Designing an antibody Fv against a bacterial SH3 domain-containing protein

A tyrosine on a short helix is the landmark of this site, which also includes an acidic loop and several arginines and tryptophans. The target is an SH3 domain-containing protein from Verrucomicrobiota, and the binder is an antibody Fv. All structures and binding effects described here are computed predictions, not laboratory measurements.

Target sequence: MQRFTANSDYEEQDRRPIRLDVGDEVTAGPPDRAWPGWIWATDRDGNHGYIPEDDLQAIDGGRFRVTRAFDPTVLTIRRGDRLESLRQIHGWHWCRNEAGAEGWVAGYLLRPE

Starting design: VH: QVQLQESGPGLVKPSETLSLTCTVSGFDDDDLIIHWVRQAPGKGLEWLGVINTYGNTMYNTPFTSRLTISVDTSKNQFSLKLSSVTAADTAVYYCARFYGSVLDHWGQGTLVTVSS VL: EIVLTQSPDFQSVTPKEKVTITCRASQSVGKNLHWYQQKPDQSPKLLIKHASTLQSGIPSRFSGSGSGTDFTLTINSLEAEDAATYYCQQNVGNRITFGQGTKLEIK

This is the structural model for those sequences.
């Protein structure tokens, strides 16, 4: 279990980014070299966003099946918040705060404990 | 008495790599988050990217293939390299501290001119 | 990408007048909108944070208001030293963008 303290405030406004369940299919690519490990994906409704490529399995023709549910929520944090990192992938952390809220936190906002 | 000071070459030839250093002092907190912002002559502010003391970075999308930001914590120095420069990269380059979700302290800036 | 559009681009102003500058965001940014002043040949300086909170050391003639997409910076009694370019800035979506700037000059 990896613990962090938030090194800055951050507040996200709710947007309608891509949300995916296991078994969903997306069109993805091409991978951007400057974003190693994240791939631009578009679902059949036209929603899009960067997804960890680790969570996609190629089918054919630039189509992929989702192998891990993707929740696009970005966690609102305040400097000094104690956070538990449940997943670290490609410079981002899926965190849980003391209130039980979960979401993504960019690594540059975190101080290791 | 917080200070951020950029330094760099002033003149860089097209296609070469621009290298800058931001030296930071006077903060009570050793955990720093430093943003780089540039401003072409007569133009507005353009965000380039961010780094923290632990080396975690994020880059603005247009720069992701050319930009590298790094830190040397033993010297409190943050560095920026921008490869394959053109005249469009001529700008004043600033480093700024991110604290409380804002850029509360800025360096004086350093002009880099890309010219043959 | 969240685009911030300021109005006006340029305004010629008289000392002691009330000056209003607007910033409109292409998507809601809540209160995550900040204002900077940049005097000629100087670096930007933080004026207002979180839409309406005055930064320490900034004169009380400056104020900010708004939430969501529409924001206003007000200078209640302009002084000659306030001739500068003003920028709004947001950092929602893990990326910073700035407005294009509003330049104020003294008549």
């Amino acid at each position: 279990m990896q613990r962090f303290t938030a090194n800055s405030d951050y507040e996200e406004q709710d947007r309608r980014p891509i949300r995916l369940d296991v078994g969903d299919e997306v069109t993805a690519g091409p991978p951007d070299r400057a974003w190693p490990g994240w791939i631009w994906a578009t679902d059949r409704d036209g929603n899009h966003g960067y997804i960890p490529e680790d969570d996609l399995q190629a089918i054919d023709g630039g189509r992929f099946r989702v192998t891990r549910a993707f929740d696009p929520t970005v966690l609102t944090i305040r400097r000094g918040d104690r956070l538990e990192s449940l997943r670290q992938i490609h410079g981002w952390h899926w965190c849980r705060n003391e209130a039980g809220a979960e979401g993504w936190v960019a690594g540059y906002l975190l101080r290791p404990e | 008495q917080v200070q951020l000071q950029e330094s760099g070459p002033g003149l860089v030839k097209p296609s070469e790599t621009l290298s800058l250093t931001c030296t930071v002092s006077g903060f009570d907190d050793d955990d720093l988050i430093i943003h780089w912002v540039r401003q072409a002559p007569g133009k507005g502010l353009e965000w380039l990217g961010v780094i923290n003391t632990y080396g975690n970075t994020m880059y603005n999308t247009p720069f992701t293939s050319r930009l590298t930001i790094s830190v040397d914590t033993s010297k409190n120095q943050f560095s920026l390299k921008l490869s394959s420069v053109t005249a469009a990269d001529t700008a004043v380059y600033y480093c700024a501290r991110f604290y409380g979700s804002v850029l509360d302290h800025w360096g004086q800036g350093t002009l880099v001119t890309v010219s043959s | 990408e969240i685009v911030l559009t300021q109005s006006p681009d340029f305004q010629s102003v008289t000392p002691k007048e009330k000056v209003t500058i607007t910033c409109r965001a292409s998507q809601s940014v809540g209160k995550n909108l900040h204002w900077y002043q940049q005097k000629p040949d100087q670096s930007p300086k933080l004026l207002i944070k979180h839409a309406s909170t005055l930064q320490s050391g900034i004169p009380s003639r400056f104020s900010g208001s708004g939430s969501g997409t529409d924001f206003t910076l007000t200078i209640n009694s302009l002084e000659a030293e306030d001739a500068a370019t003003y920028y709004c800035q947001q950092n929602v979506g893990n990326r910073i963008t700035f407005g294009q700037g509003t330049k104020l000059e003294i008549k």

Numbering runs sequentially along each chain, without an antibody numbering scheme. Binder residues are marked VH or VL, and unmarked residues belong to the target.

At the start, VH Ile33, VH Val50, VH Asn52, VH Asn56 and VH Met58 gather around that tyrosine, Tyr108. CDR-H3 and the VL loops follow the target loop from Ser8 to Glu12, while two CDR-H1 aspartates pair with Arg79 and Arg111. Each candidate is built on and compared with the working design, the best one so far.

1. Does VH S101A, in CDR-H3, strengthen binding to the target? Result: Yes, predicted binding is stronger, and the mutation is kept. Serine hydrogen-bonds to the backbone of Asp9, whereas alanine rests against that residue. A hydroxyl must shed water to enter an interface, so the bond may be worth less here than a simple methyl contact.

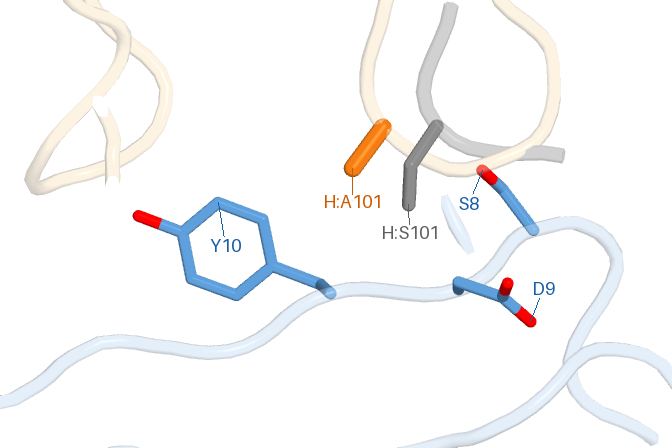
VH S101A beside target Ser8, Asp9 and Tyr10, with the old side chain in gray, the new one in orange and target residues in blue. In every panel, a dashed line is a polar contact in that particular model; the text follows the consensus of the predictions, so the two can differ.

2. What verdict describes the predicted effect of VL G93N, in CDR-L3? Result: Decline, so glycine stays. The backbone hydrogen bond to Tyr10 survives and asparagine adds contact with Trp35, so the contacts do not explain the loss. The loop may prefer a shape that glycine adopts more easily.

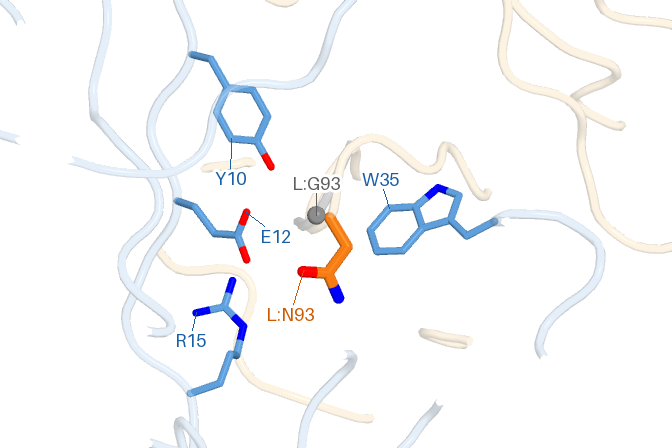
VL G93N with target Tyr10, Glu12, Arg15 and Trp35.

3. Does the candidate with VH N52L in CDR-H2 and VL S28Q in CDR-L1 retain less affinity than the working design? Result: Yes, it is predicted to retain far less, and both mutations are dropped. Beforehand, VH Asn52 lies against Tyr108 and hydrogen-bonds to its backbone, while VL Ser28 touches Asp14. Afterward, the binder cannot be placed reliably. Leucine's side chain cannot form that bond, a plausible cause, but neither mutation is tested alone.

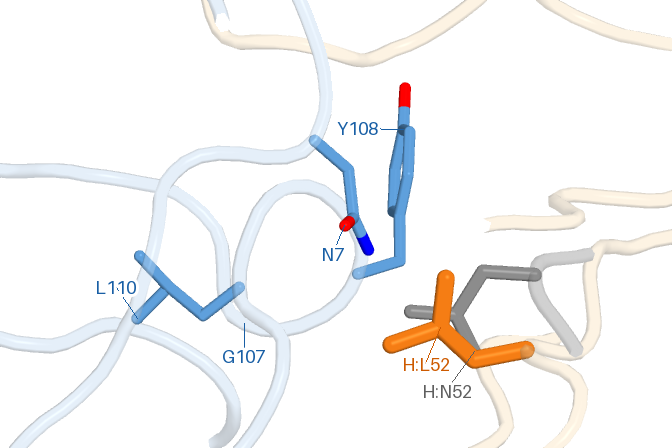
VH N52L with target Asn7, Gly107, Tyr108 and Leu110.

4. Before VH G100A, in CDR-H3, goes on an order sheet, does it hurt binding? Result: Yes, modelled binding suffers, and glycine remains. Both residues only graze Ser8 and Asp9, so no contact accounts for the difference. The added methyl may disturb the loop's turn.

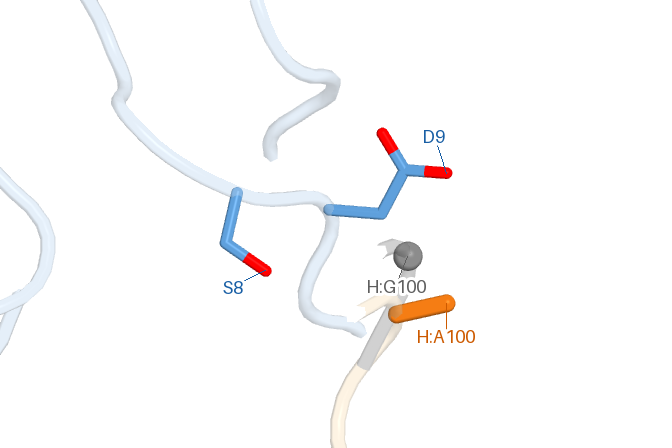
VH G100A with target Ser8 and Asp9.

5. VH D29Q in CDR-H1 with VH V50F in CDR-H2: keep or toss? Result: Toss; predicted binding worsens greatly. In the working design, VH Asp29 forms a salt bridge with Arg79 and VH Val50 sits against Tyr108. The candidate has no dependable bound arrangement. Glutamine removes the charge and phenylalanine may crowd the tyrosine, so either or both could be responsible.

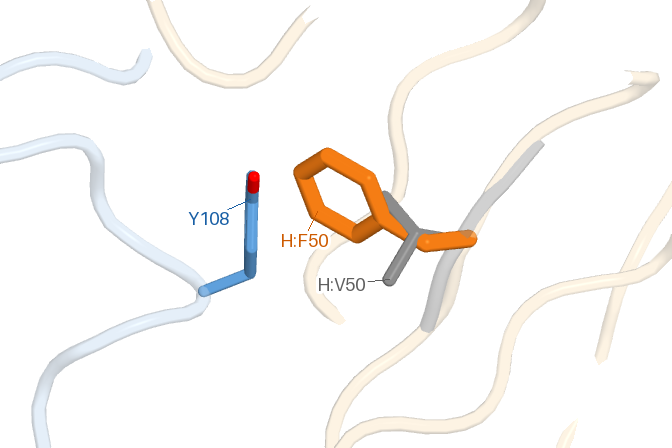
VH V50F with target Tyr108, the candidate overlaid on the earlier design's pose.

6. Should VH Y99E, in CDR-H3, bind worse than the working design? Result: No, it should bind about the same by prediction, and tyrosine is retained. Packing against Arg79 gives way to a salt bridge, but the glutamate also lies near negatively charged Asp9. Elsewhere, VH Thr61 gains contacts with Arg33 and Ala34, and VH Phe98 loses Ser8. These gains and costs may cancel.

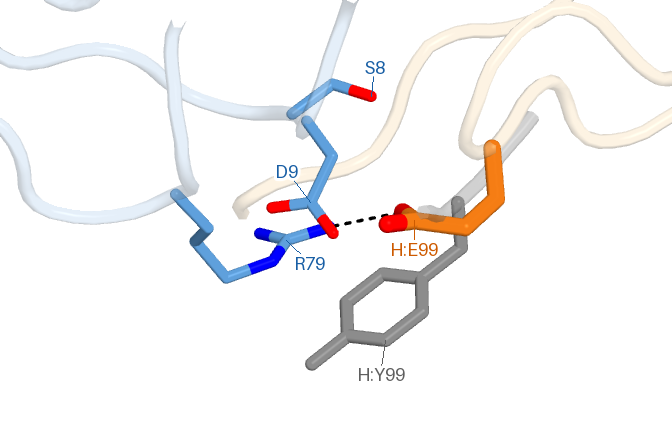
VH Y99E with target Ser8, Asp9 and Arg79.

7. Does combining VH Y54F in CDR-H2 with VL N94Q in CDR-L3 strengthen binding? Result: No, computed binding gets weaker, and neither is adopted. VH Tyr54 lies against Arg111 and Pro112, while VL Asn94 fits among Tyr10, Ala106 and Tyr108, hydrogen-bonding to both tyrosines. The new complex is too uncertain for its contacts to be read, and the missing hydroxyl's effect cannot be separated from the longer amide's.

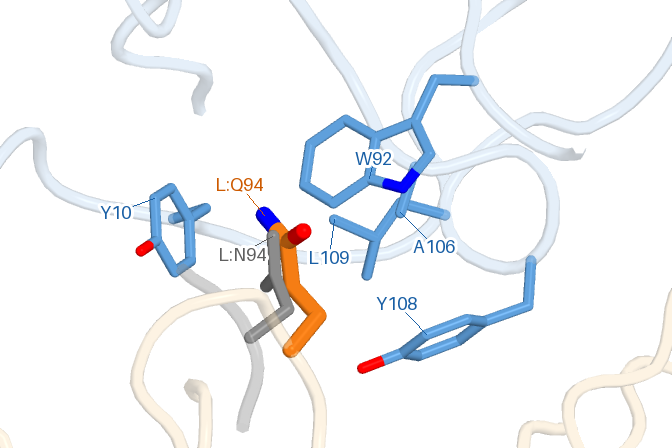
VL N94Q with target Tyr10, Trp92, Ala106, Tyr108 and Leu109.

8. What is predicted for VH N56S in CDR-H2 together with VL N91D in CDR-L3? Result: Improvement, and both join the working design. Where VH Asn56 leans on Gly107 and Tyr108, serine keeps the Tyr108 contact and hydrogen-bonds to its backbone. VL Asp91 preserves the main-chain bond to Tyr10. VH Thr61, VH Phe98 and VL Asn32 gain contacts with Ala34, Leu109 and Glu12 respectively, while VH Asp31 loses its packing against Arg111. The serine's bond may help, but the credit belongs to the pair.

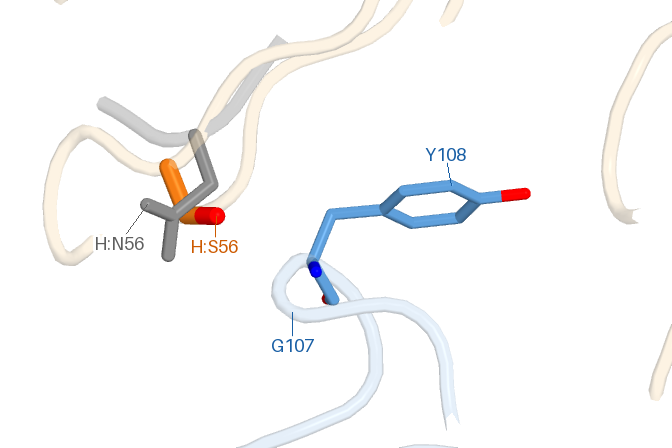
VH N56S with target Gly107 and Tyr108.

9. Does VH S56K retain less affinity than the working design? Result: Yes, its predicted affinity is lower, so serine stays. Lysine touches Gly107 and Tyr108 but lacks the hydrogen bond to the Tyr108 backbone. A short hydroxyl side chain seems better placed to reach this helix's main chain than a long, charged one.

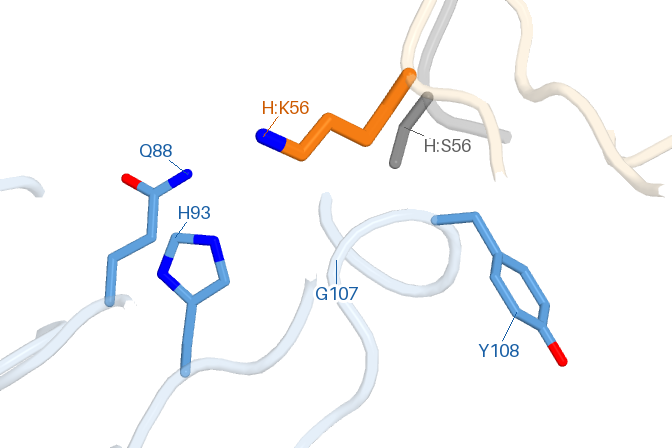
VH S56K with target Gln88, His93, Gly107 and Tyr108.

10. Before ordering VH Y54E, should we expect it to hurt binding? Result: Yes, binding is expected to suffer, and the mutation is set aside. Glutamate still contacts Arg111 and Pro112 but forms no salt bridge with the arginine, and VH Phe98 loses Leu109. An aromatic ring probably covers the arginine and proline better, and a nearby opposite charge does not guarantee an ion pair.

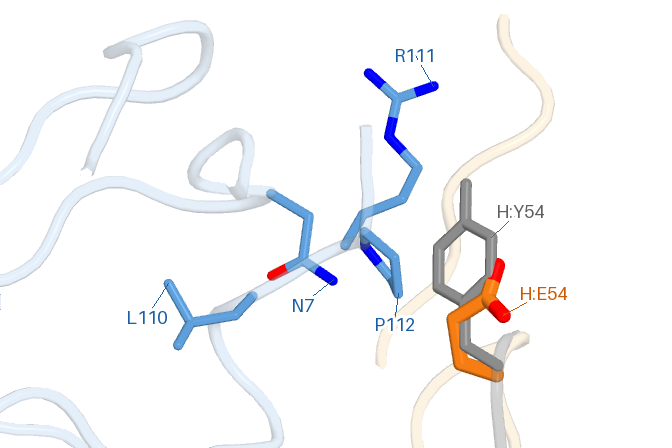
VH Y54E with target Asn7, Leu110, Arg111 and Pro112.

11. VL K31H, in CDR-L1: keep or toss, binding-wise? Result: Toss; modelled binding worsens. Lysine only brushes Gln13, whereas histidine settles against it, and VH Ser56 gains a hydrogen bond to the Gly107 backbone. These added contacts leave the decline unexplained.

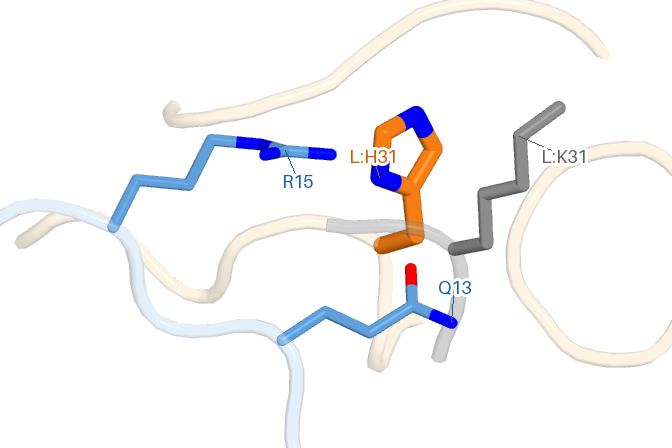
VL K31H with target Gln13 and Arg15.

12. In deciding what to keep, should we expect VL D91G to bind worse than the working design? Result: Yes, it is predicted to bind worse, and aspartate remains. The main-chain bond to Tyr10 persists, but VL Asn32 loses its hydrogen bond to the Glu11 backbone and its contact with Glu12, and VH Phe98 parts from Leu109. This suggests that the aspartate helps position the neighboring binder loops.

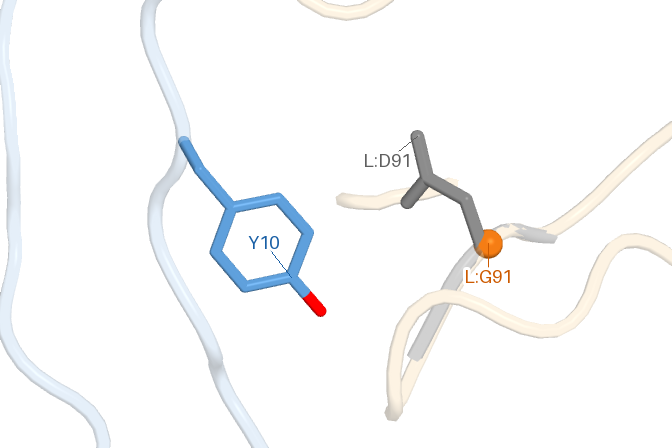
VL D91G with target Tyr10.

13. Does VL N94G strengthen binding to the target? Result: Yes, computed binding strengthens, and the mutation is carried forward. Asparagine touches Tyr10, Trp92, Ala106 and Tyr108 and hydrogen-bonds to both tyrosines, while glycine keeps only a main-chain bond to Tyr108. VH Ser56 also trades its packing against Tyr108 for a bond to the Gly107 backbone. The contacts alone do not explain the gain, though removing the side chain may relieve crowding or loop strain.

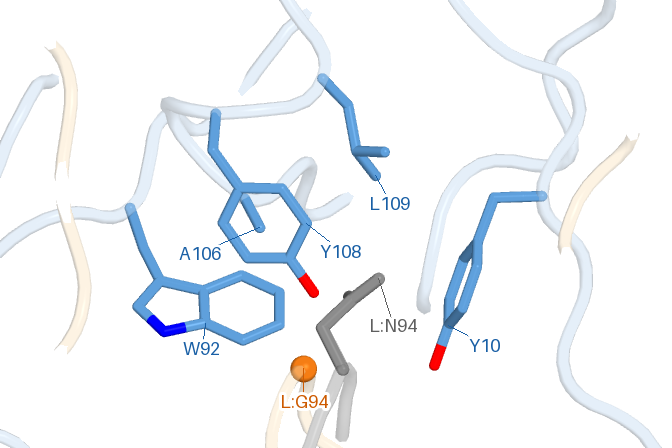
VL N94G with target Tyr10, Trp92, Ala106, Tyr108 and Leu109.

14. Which word sums up the prediction for VH L32D in CDR-H1 with VH S56G? Result: Decline, and a large one, so both are discarded. VH position 32 has no lasting target contact as either residue. Glycine loses the serine's bonds to the Gly107 and Tyr108 backbones and scarcely reaches Tyr108, while VL Glu1 loses its bond to Tyr50. The missing bonds may matter, or the new charge may unsettle CDR-H1, and this pair cannot distinguish the two.

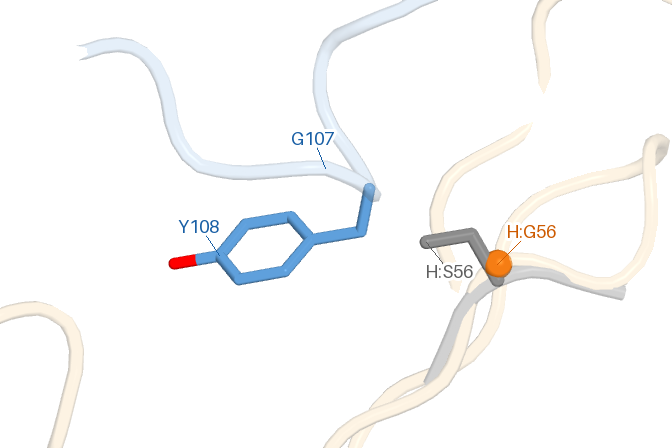
VH S56G with target Gly107 and Tyr108.

15. Does VH S56Y hold less affinity than the working design? Result: Yes, it is predicted to hold less, and serine is kept. Tyrosine lies against Gly107 and Tyr108 without bonding to their backbones, and the bond from VL Glu1 to Tyr50 again disappears. As with lysine, bulk appears to be a poor substitute for a well-placed hydrogen bond.

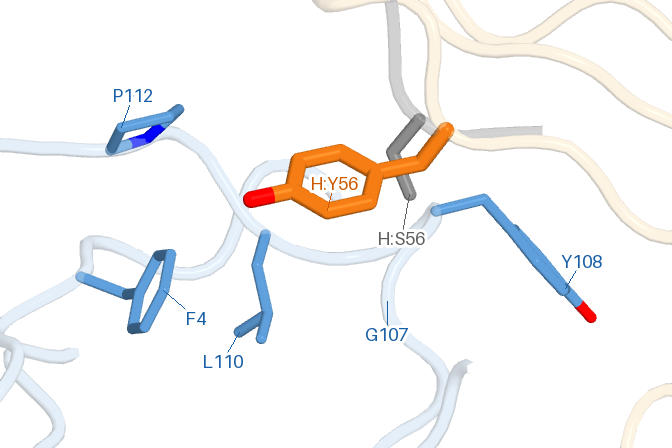
VH S56Y with target Phe4, Gly107, Tyr108, Leu110 and Pro112.

The best design overall is candidate 13, which carries VH N56S, VH S101A, VL N91D and VL N94G. It is predicted to bind far better than the starting design, with moderate confidence in the modelled interface.

Final design: VH: QVQLQESGPGLVKPSETLSLTCTVSGFDDDDLIIHWVRQAPGKGLEWLGVINTYGSTMYNTPFTSRLTISVDTSKNQFSLKLSSVTAADTAVYYCARFYGAVLDHWGQGTLVTVSS VL: EIVLTQSPDFQSVTPKEKVTITCRASQSVGKNLHWYQQKPDQSPKLLIKHASTLQSGIPSRFSGSGSGTDFTLTINSLEAEDAATYYCQQDVGGRITFGQGTKLEIK

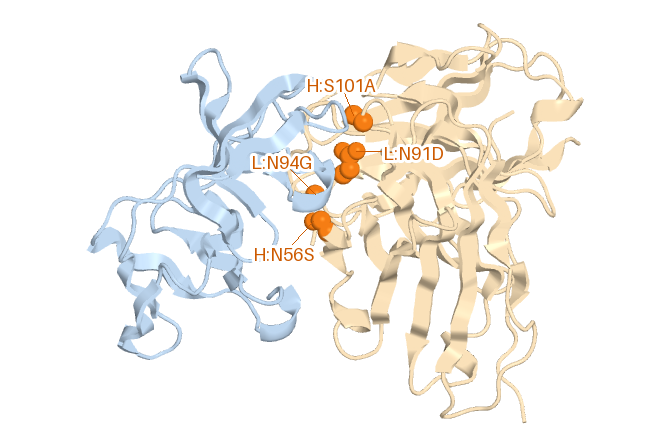
The whole final complex, with the target in pale blue, the binder in pale orange and the side chains that differ from the start as orange spheres.

What does this target want from a binder? The predictions favor a hydrophobic cradle for Tyr108, formed by VH Ile33, VH Val50 and VH Met58, with the short polar side chains of VH Asn52 and VH Ser56 bonding to the nearby target backbone. They also favor tyrosine at VH position 54, against Arg111 and Pro112. VH Asp29 and VH Asp31 supply salt bridges to Arg79 and Arg111, though neither is tested alone.

Along the acidic loop and beside Tyr108, the predictions favor small residues: VH Gly100, VH Ala101, VL Gly93 and VL Gly94. CDR-L3 makes its hydrogen bonds through its main chain, yet VL position 91 fares better with aspartate than with glycine.

The predictions argue against long or bulky side chains at VH position 56, glutamate at VH position 54, histidine at VL position 31, and enlarging VH Gly100 or VL Gly93. The steepest predicted losses come from paired mutations that each alter a CDR-H2 residue beside Tyr108, so that region deserves particular care, even though no single mutation can be blamed.